Engineer: The target is a putative pyridoxine/pyridoxamine 5'-phosphate oxidase: MSAQLPDKLKALLDSPVFVVVATAQPDGSPHASPVWIKRDGDDVLFSTTVDRRKPKNIQHDPRVSVVVVPPDSPYTYAEIRGTAEMTTEGGQELIDELSMKYTGKKYREFNPAAAQDAERLVVRITPRKIVGTL

The starting minibinder is: GKSLEEQLKETKEKFIEVFKKAKEEYKKNKDPESELNIEALFLFHEIAALIRLIKKEKGEPPPKIIIPDADEFADYMFFMPDGQKQLKEVLSQ

This is the structural model for those sequences.
């Protein structure tokens, strides 16, 4: 059963906000790093490639946490606890959308020196519980 | 407590040290998710946030600072001309 995102959180996620995604490593220890995100209804999407840590962790344990701190209110936050699913479908489109959202350029224009040889994944996070003050 | 300007200066100093080490490590292992790369990214975000707060106090518009995704930070900031230009501008604030 998915949770609904509050409207204020939706508005924040639609901005080029800095978010941190945490995943569980096979030994149970956490791994956390920032990602670009896009909202799709109540779901949160991010782009990665098959060779990165987050997809490997998600394949092992799909539980994830997304932490968002508003840039203008550093003492408030939201945590979206959810489960992640991955697909290659739409991967190039997503990284282009994310690049446009955060940089104003399509991905190839933003990073022409980095070859896009690795297959892009869409990671879809379905919220299960939302914690924090927004 | 420390002023926002003092916090910015201290954060820049730490960032420069970490960034240099992260770049050298990245040349060897090409791992954008290394601890040093992620630390450099978080410090850069903190610098951007401090600049935004200082500009807000002065009634000035916030500068446009691109903070790359963790997967992209190293390539963009270490090697891409636009990233290097942005870094120079940010550190000069």

Analyst: All structures and binding effects here are model predictions, so experiments might show something different.

Engineer: Would you expect L41N in the binder to destabilise the complex?

Analyst: Yes, it is predicted to be less stable. L41, in the binder's second helix, rests against the target's F18 and P34. With asparagine there is no reliable bound structure, but a polar amide is probably a poor match for those nonpolar rings.

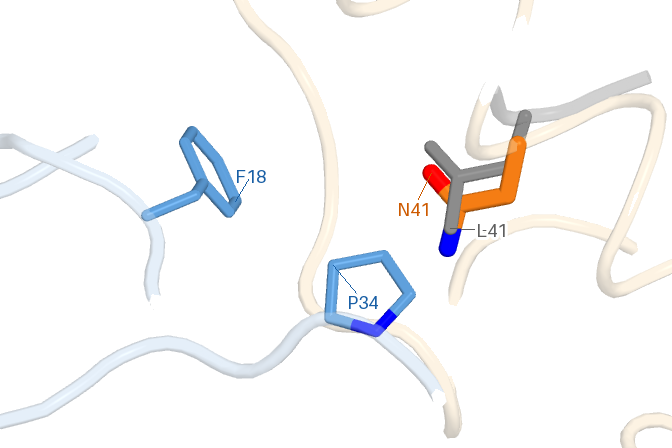
L41N beside target F18 and P34, with the old side chain in gray, the new one in orange and target residues in blue. Dashes in these pictures mark polar contacts in a single prediction; the text goes by what most predictions agree on, which may be fewer bonds.

Engineer: H45I: good idea or bad idea for binding?

Analyst: Neither, really. Predicted binding holds about steady. Histidine at this second-helix position touches target F18, while isoleucine touches target P34 instead. The exchange seems roughly even, and the starting design remains the parent sequence.

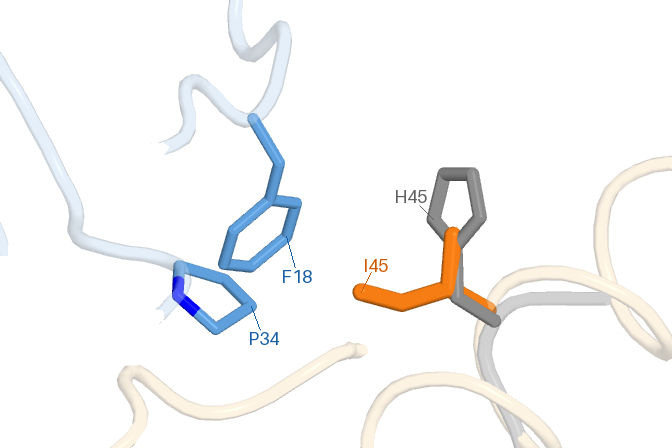
H45I with target F18 and P34.

Engineer: Would F42M tighten or loosen the grip on the target?

Analyst: Loosen it, according to the predictions. The binder's F42 reaches from the second helix to target F18, V20 and P34. The methionine variant cannot be placed with confidence. Methionine is also hydrophobic, so the loss suggests that the broad, rigid ring matters.

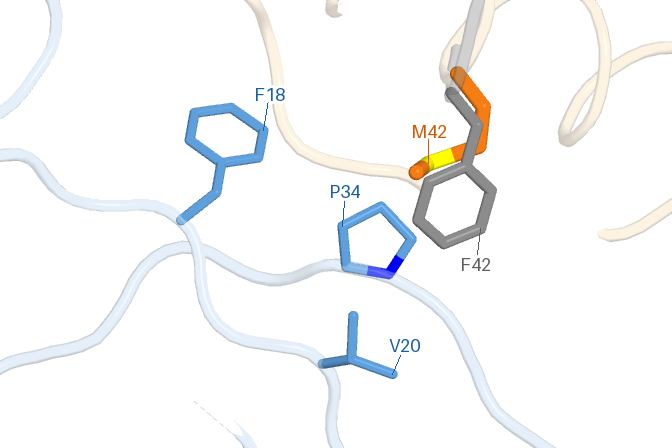
F42M near target F18, V20 and P34.

Engineer: Is the P32Y variant a weaker or stronger partner for the target?

Analyst: Much weaker, as modelled. P32 lies in a binder loop against target R52, and how the variant would sit is unclear. Proline restricts the backbone, so tyrosine may let the loop lose its shape, or may simply be too bulky.

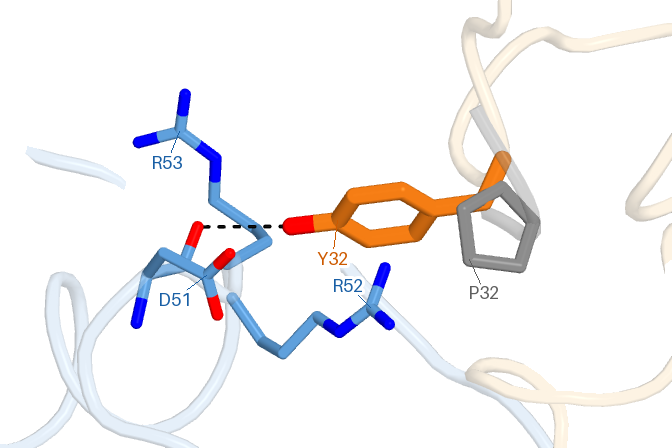
P32Y alongside target D51, R52 and R53.

Engineer: Would you expect F42R to destabilise the complex?

Analyst: Yes, the predicted loss is large. No dependable arrangement emerges for this variant. Arginine would bring a charge to where phenylalanine meets target F18, V20 and P34, and those side chains presumably offer little to repay stripping away its water.

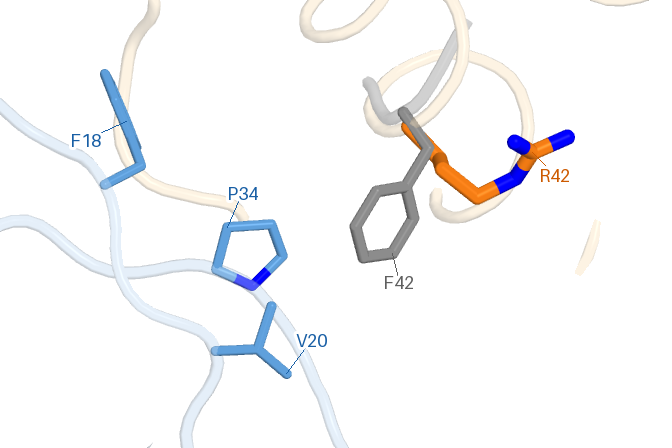
F42R with target F18, V20 and P34.

Engineer: And F42L, good idea or bad?

Analyst: Bad idea; computed binding drops. Leucine keeps the position nonpolar, but is smaller and lacks a flat face. Its placement is uncertain, though together with the methionine result it suggests that hydrophobicity alone is not enough against target F18, V20 and P34.

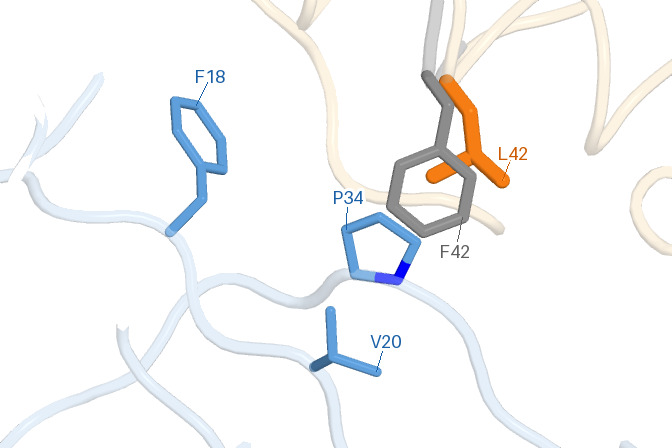
F42L beside target F18, V20 and P34.

Engineer: Would I66N tighten or loosen the grip?

Analyst: It is expected to loosen it greatly. I66 sits in a binder loop and leans on target T103. The variant gives no trustworthy structure to inspect. Threonine has a methyl group that isoleucine can cover, and the polar asparagine may be unable to replace that packing.

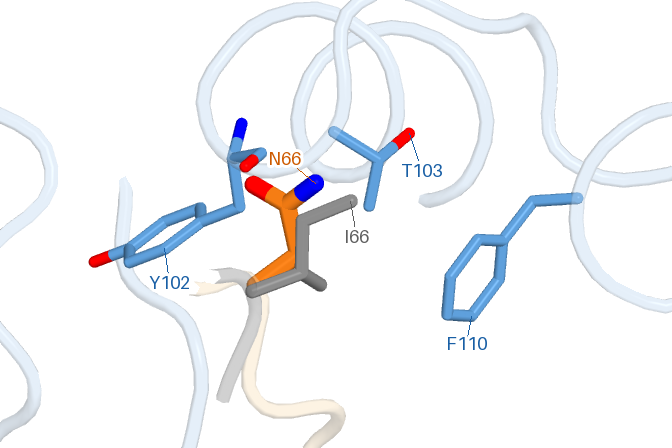
I66N near target Y102, T103 and F110.

Engineer: Does I38E make a weaker or stronger partner?

Analyst: Apparently neither, going by the predictions. I38, in the second helix, contacts target S33. Glutamate instead forms a hydrogen bond to target H31 and a salt bridge with target R53.

Elsewhere, binder H45 gains contact with target P34, binder R52 pairs with target D72, and binder K56 hydrogen-bonds to that aspartate's backbone. But binder F42 loses target V20, and binder A70 loses its packing and backbone hydrogen bond with target P34. Gains and losses may cancel, and the change is not kept.

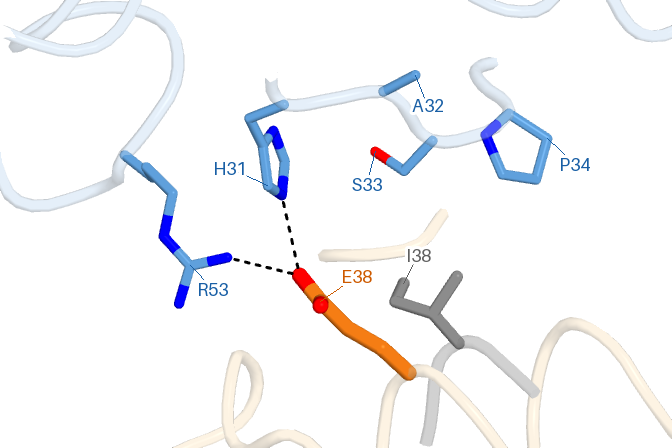
I38E with target H31, S33, P34 and R53.

Engineer: Would L41Y destabilise the complex?

Analyst: Yes, modelled stability falls sharply. Leucine fits against target F18 and P34, whereas the tyrosine variant has no convincing bound arrangement. An aromatic ring can pack well on such residues, so the trouble may be its size or its hydroxyl at this spot.

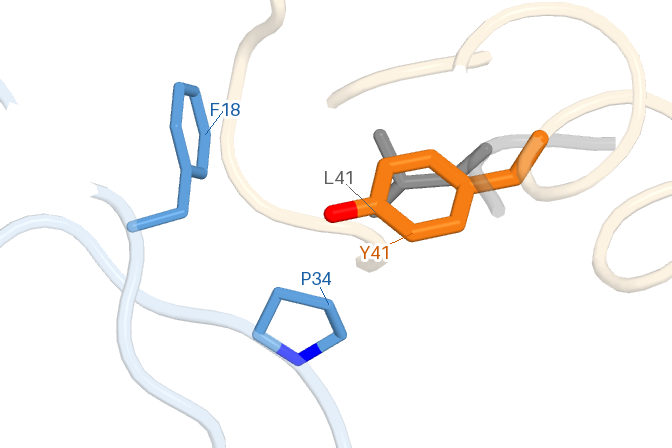
L41Y beside target F18 and P34.

Engineer: E72M: good idea or bad idea for binding?

Analyst: Good idea, predicted affinity rises. In this binder loop, glutamate hydrogen-bonds to target Y107 and N111, lies against Y107 and F110, and forms a salt bridge with R120. Methionine gives up the polar bonds, keeps the aromatic contacts and adds target W36. A flexible, nonpolar chain plausibly suits this aromatic cluster better than a charge does.

Binder D71 now pairs with target R120, which may make up for the lost bridge. Binder E33 also gains a salt bridge to target K54, and binder I66 reaches target F110. E72M enters the parent sequence.

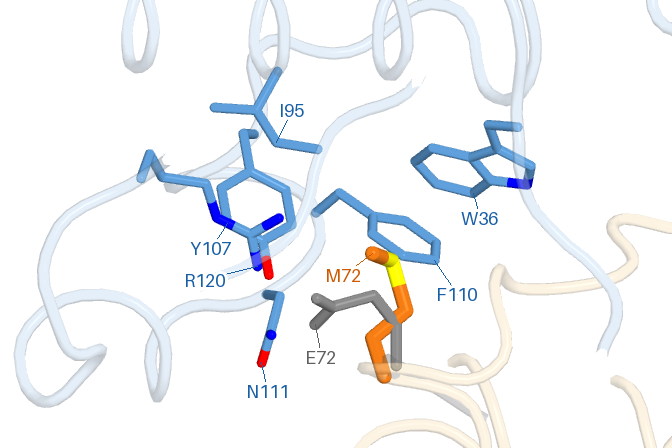
E72M among target W36, Y107, F110, N111 and R120.

Engineer: On that parent sequence, would D69V tighten or loosen the grip?

Analyst: Loosen it a great deal, the predictions say. The binder's loop residue D69 lies along target V35 and W36 and hydrogen-bonds to the backbone of W36. The variant's position is unresolved, but valine's side chain cannot make that bond, which is a likely cause.

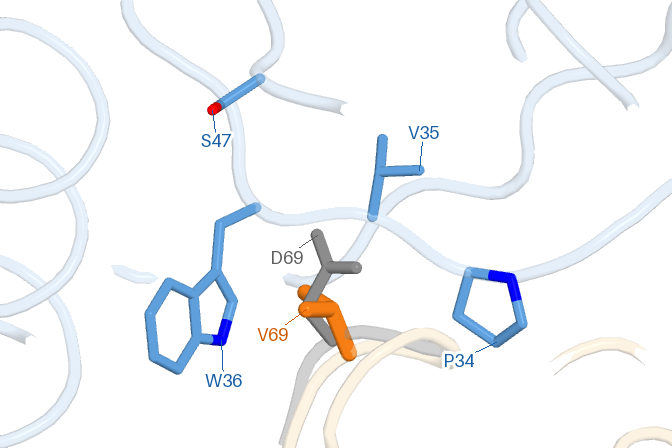
D69V near target P34, V35, W36 and S47.

Engineer: Is the D71Q variant a weaker or stronger partner?

Analyst: Weaker, it appears from the modelling. D71, in the same binder loop, touches target R52 and forms salt bridges with it and target R120. Glutamine instead lies against target T48, hydrogen-bonding to it and to the backbone of target S47. Binder P32 and E33 also lose their packing against target R52, and E33 its packing against target R53. Neutral hydrogen bonds seem a poor substitute for a negative charge between arginines.

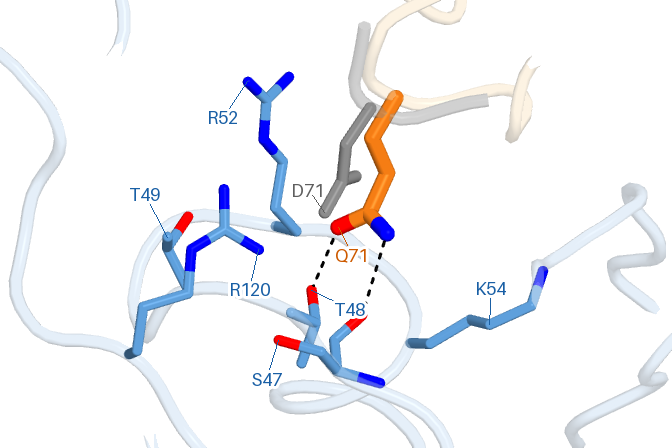
D71Q with target S47, T48, R52 and R120.

Engineer: Would you expect A70S to destabilise the complex?

Analyst: No, it is predicted to stabilise it. Alanine in this binder loop touches target P34 and shares a backbone-to-backbone hydrogen bond with it. Serine preserves these and adds hydrogen bonds to the P34 backbone and to target K54. The small hydroxyl seems to reach nearby polar groups with little crowding, outweighing binder M72's lost contact with target F110. A70S joins E72M in the parent sequence.

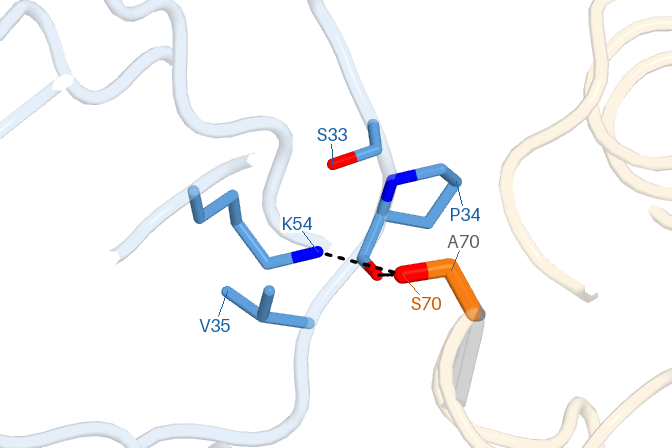
A70S beside target S33, P34, V35 and K54.

Engineer: With serine now next door, is D69V a good idea or a bad one?

Analyst: Bad idea; expected binding again drops steeply. Binder D69 still contacts target V35 and W36 and bonds to the W36 backbone, and the valine variant again has no reliable placement. The serine's added bonds apparently cannot stand in for the aspartate.

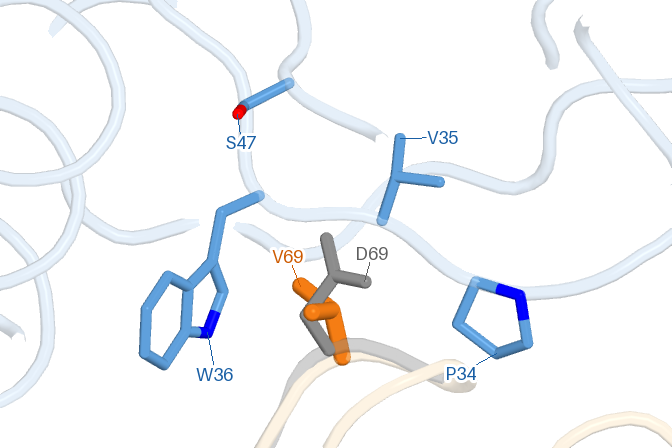
D69V with target P34, V35, W36 and S47.

Engineer: Would L53W tighten or loosen the grip?

Analyst: Tighten it, as computed. L53, in the binder's second helix, has no consistent contact with the target. Tryptophan reaches target P74, and binder D75 in the third helix picks up target A113. Aromatic faces pack well on proline, and the larger ring probably spans a gap that leucine cannot. L53W is carried forward too.

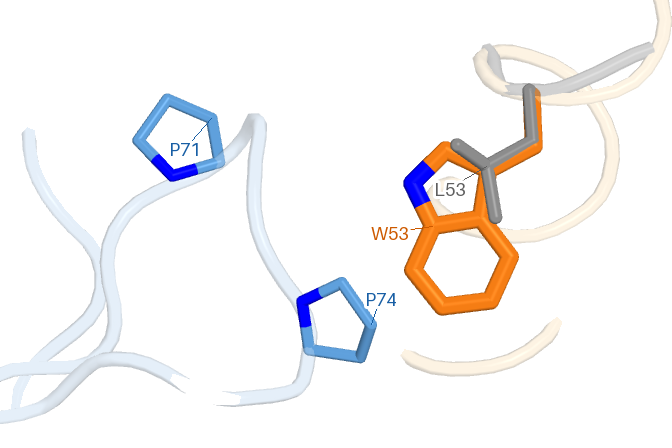
L53W near target P71 and P74.

Engineer: Is L41R on this parent sequence a weaker or stronger partner?

Analyst: Far weaker, by prediction. Leucine still meets target F18 and P34, while the arginine variant's contacts are too uncertain to describe. A long, charged side chain is probably ill suited to that nonpolar patch.

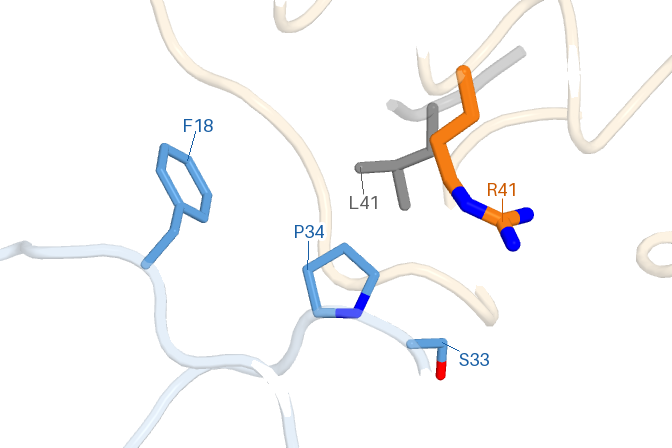
L41R alongside target F18, S33 and P34.

Engineer: Would L41N, the change from the first round, destabilise the present complex?

Analyst: Yes, and here the predicted loss is large. Asparagine keeps leucine's contact with target P34 but loses F18. Binder F42 also comes off target F18, and binder D75 off target A113. Binder I38, F42 and H45 gain contacts with target H31, S33 and P34 respectively, apparently without making up the difference. Leucine may help hold its neighbour on F18 as well as covering that ring itself.

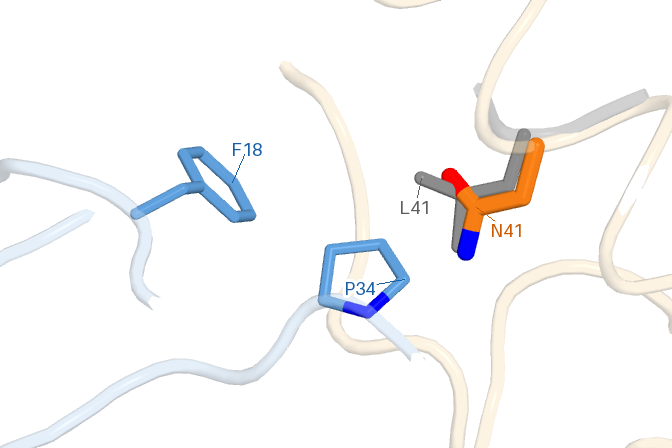
L41N with target F18 and P34.

Engineer: L41A: good idea or bad idea for binding?

Analyst: Bad idea; modelled affinity falls. Alanine loses target F18 and only grazes P34. Binder F42 again leaves target F18, and binder S70 loses its bond to target K54, although binder F42, H45 and P68 gain contacts with target S33, P34 and F110 respectively. Alanine is nonpolar but seems too short to fill leucine's place.

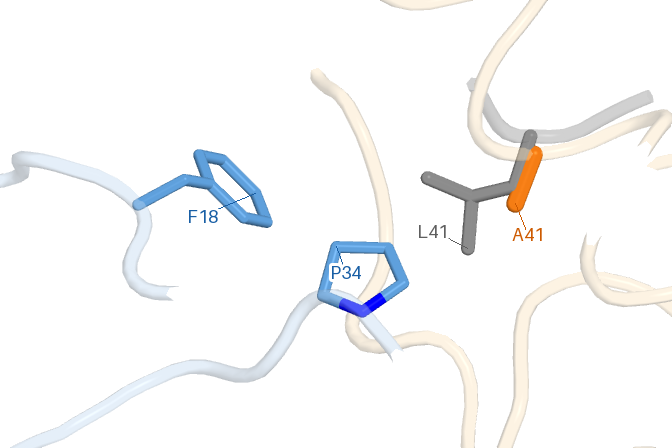
L41A beside target F18 and P34.

Engineer: Which design comes out best overall?

Analyst: The one carrying L53W, A70S and E72M. It is predicted to bind far better than the starting design, and its interface is modelled with confidence. Its sequence is: GKSLEEQLKETKEKFIEVFKKAKEEYKKNKDPESELNIEALFLFHEIAALIRWIKKEKGEPPPKIIIPDSDMFADYMFFMPDGQKQLKEVLSQ

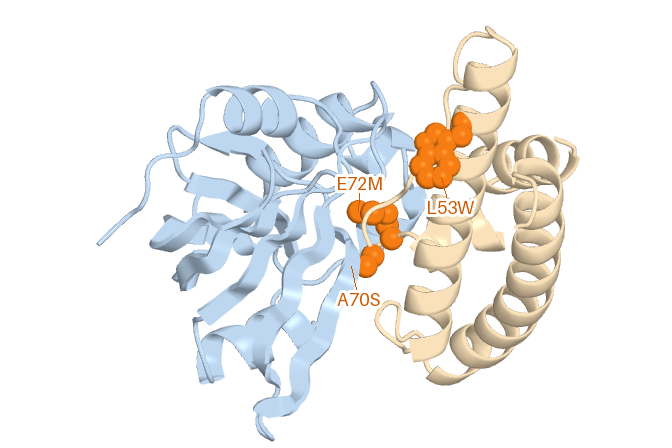
The whole final complex, with the target in pale blue, the binder in pale orange and the side chains changed by L53W, A70S and E72M as orange spheres.

Engineer: So what does this target want from a binder?

Analyst: The predictions favor well-fitted hydrophobic side chains on the target patch formed by F18, V20 and P34, with leucine at binder position 41 and phenylalanine at 42. They also favor methionine at 72 against target W36 and Y107, tryptophan at 53 against target P74, and keeping the binder's P32 and I66.

In the binder loop from 69 to 71, they favor specific polar groups: aspartate at 69 for the backbone of target W36, serine at 70 for target P34 and K54, and a negative charge at 71 for target R52 and R120. Binder positions 38 and 45 look more forgiving, though each has only one substitution to judge by.

For predicted binding, avoid polar, charged, very small or bulky replacements at 41, and avoid trading the ring at 42 for a charge or even a nonpolar chain. Tyrosine at 32, asparagine at 66, valine at 69 and glutamine at 71 are also disfavored. A new hydrogen bond or salt bridge is no guarantee of a gain, so weigh it against what the rest of the interface gives up.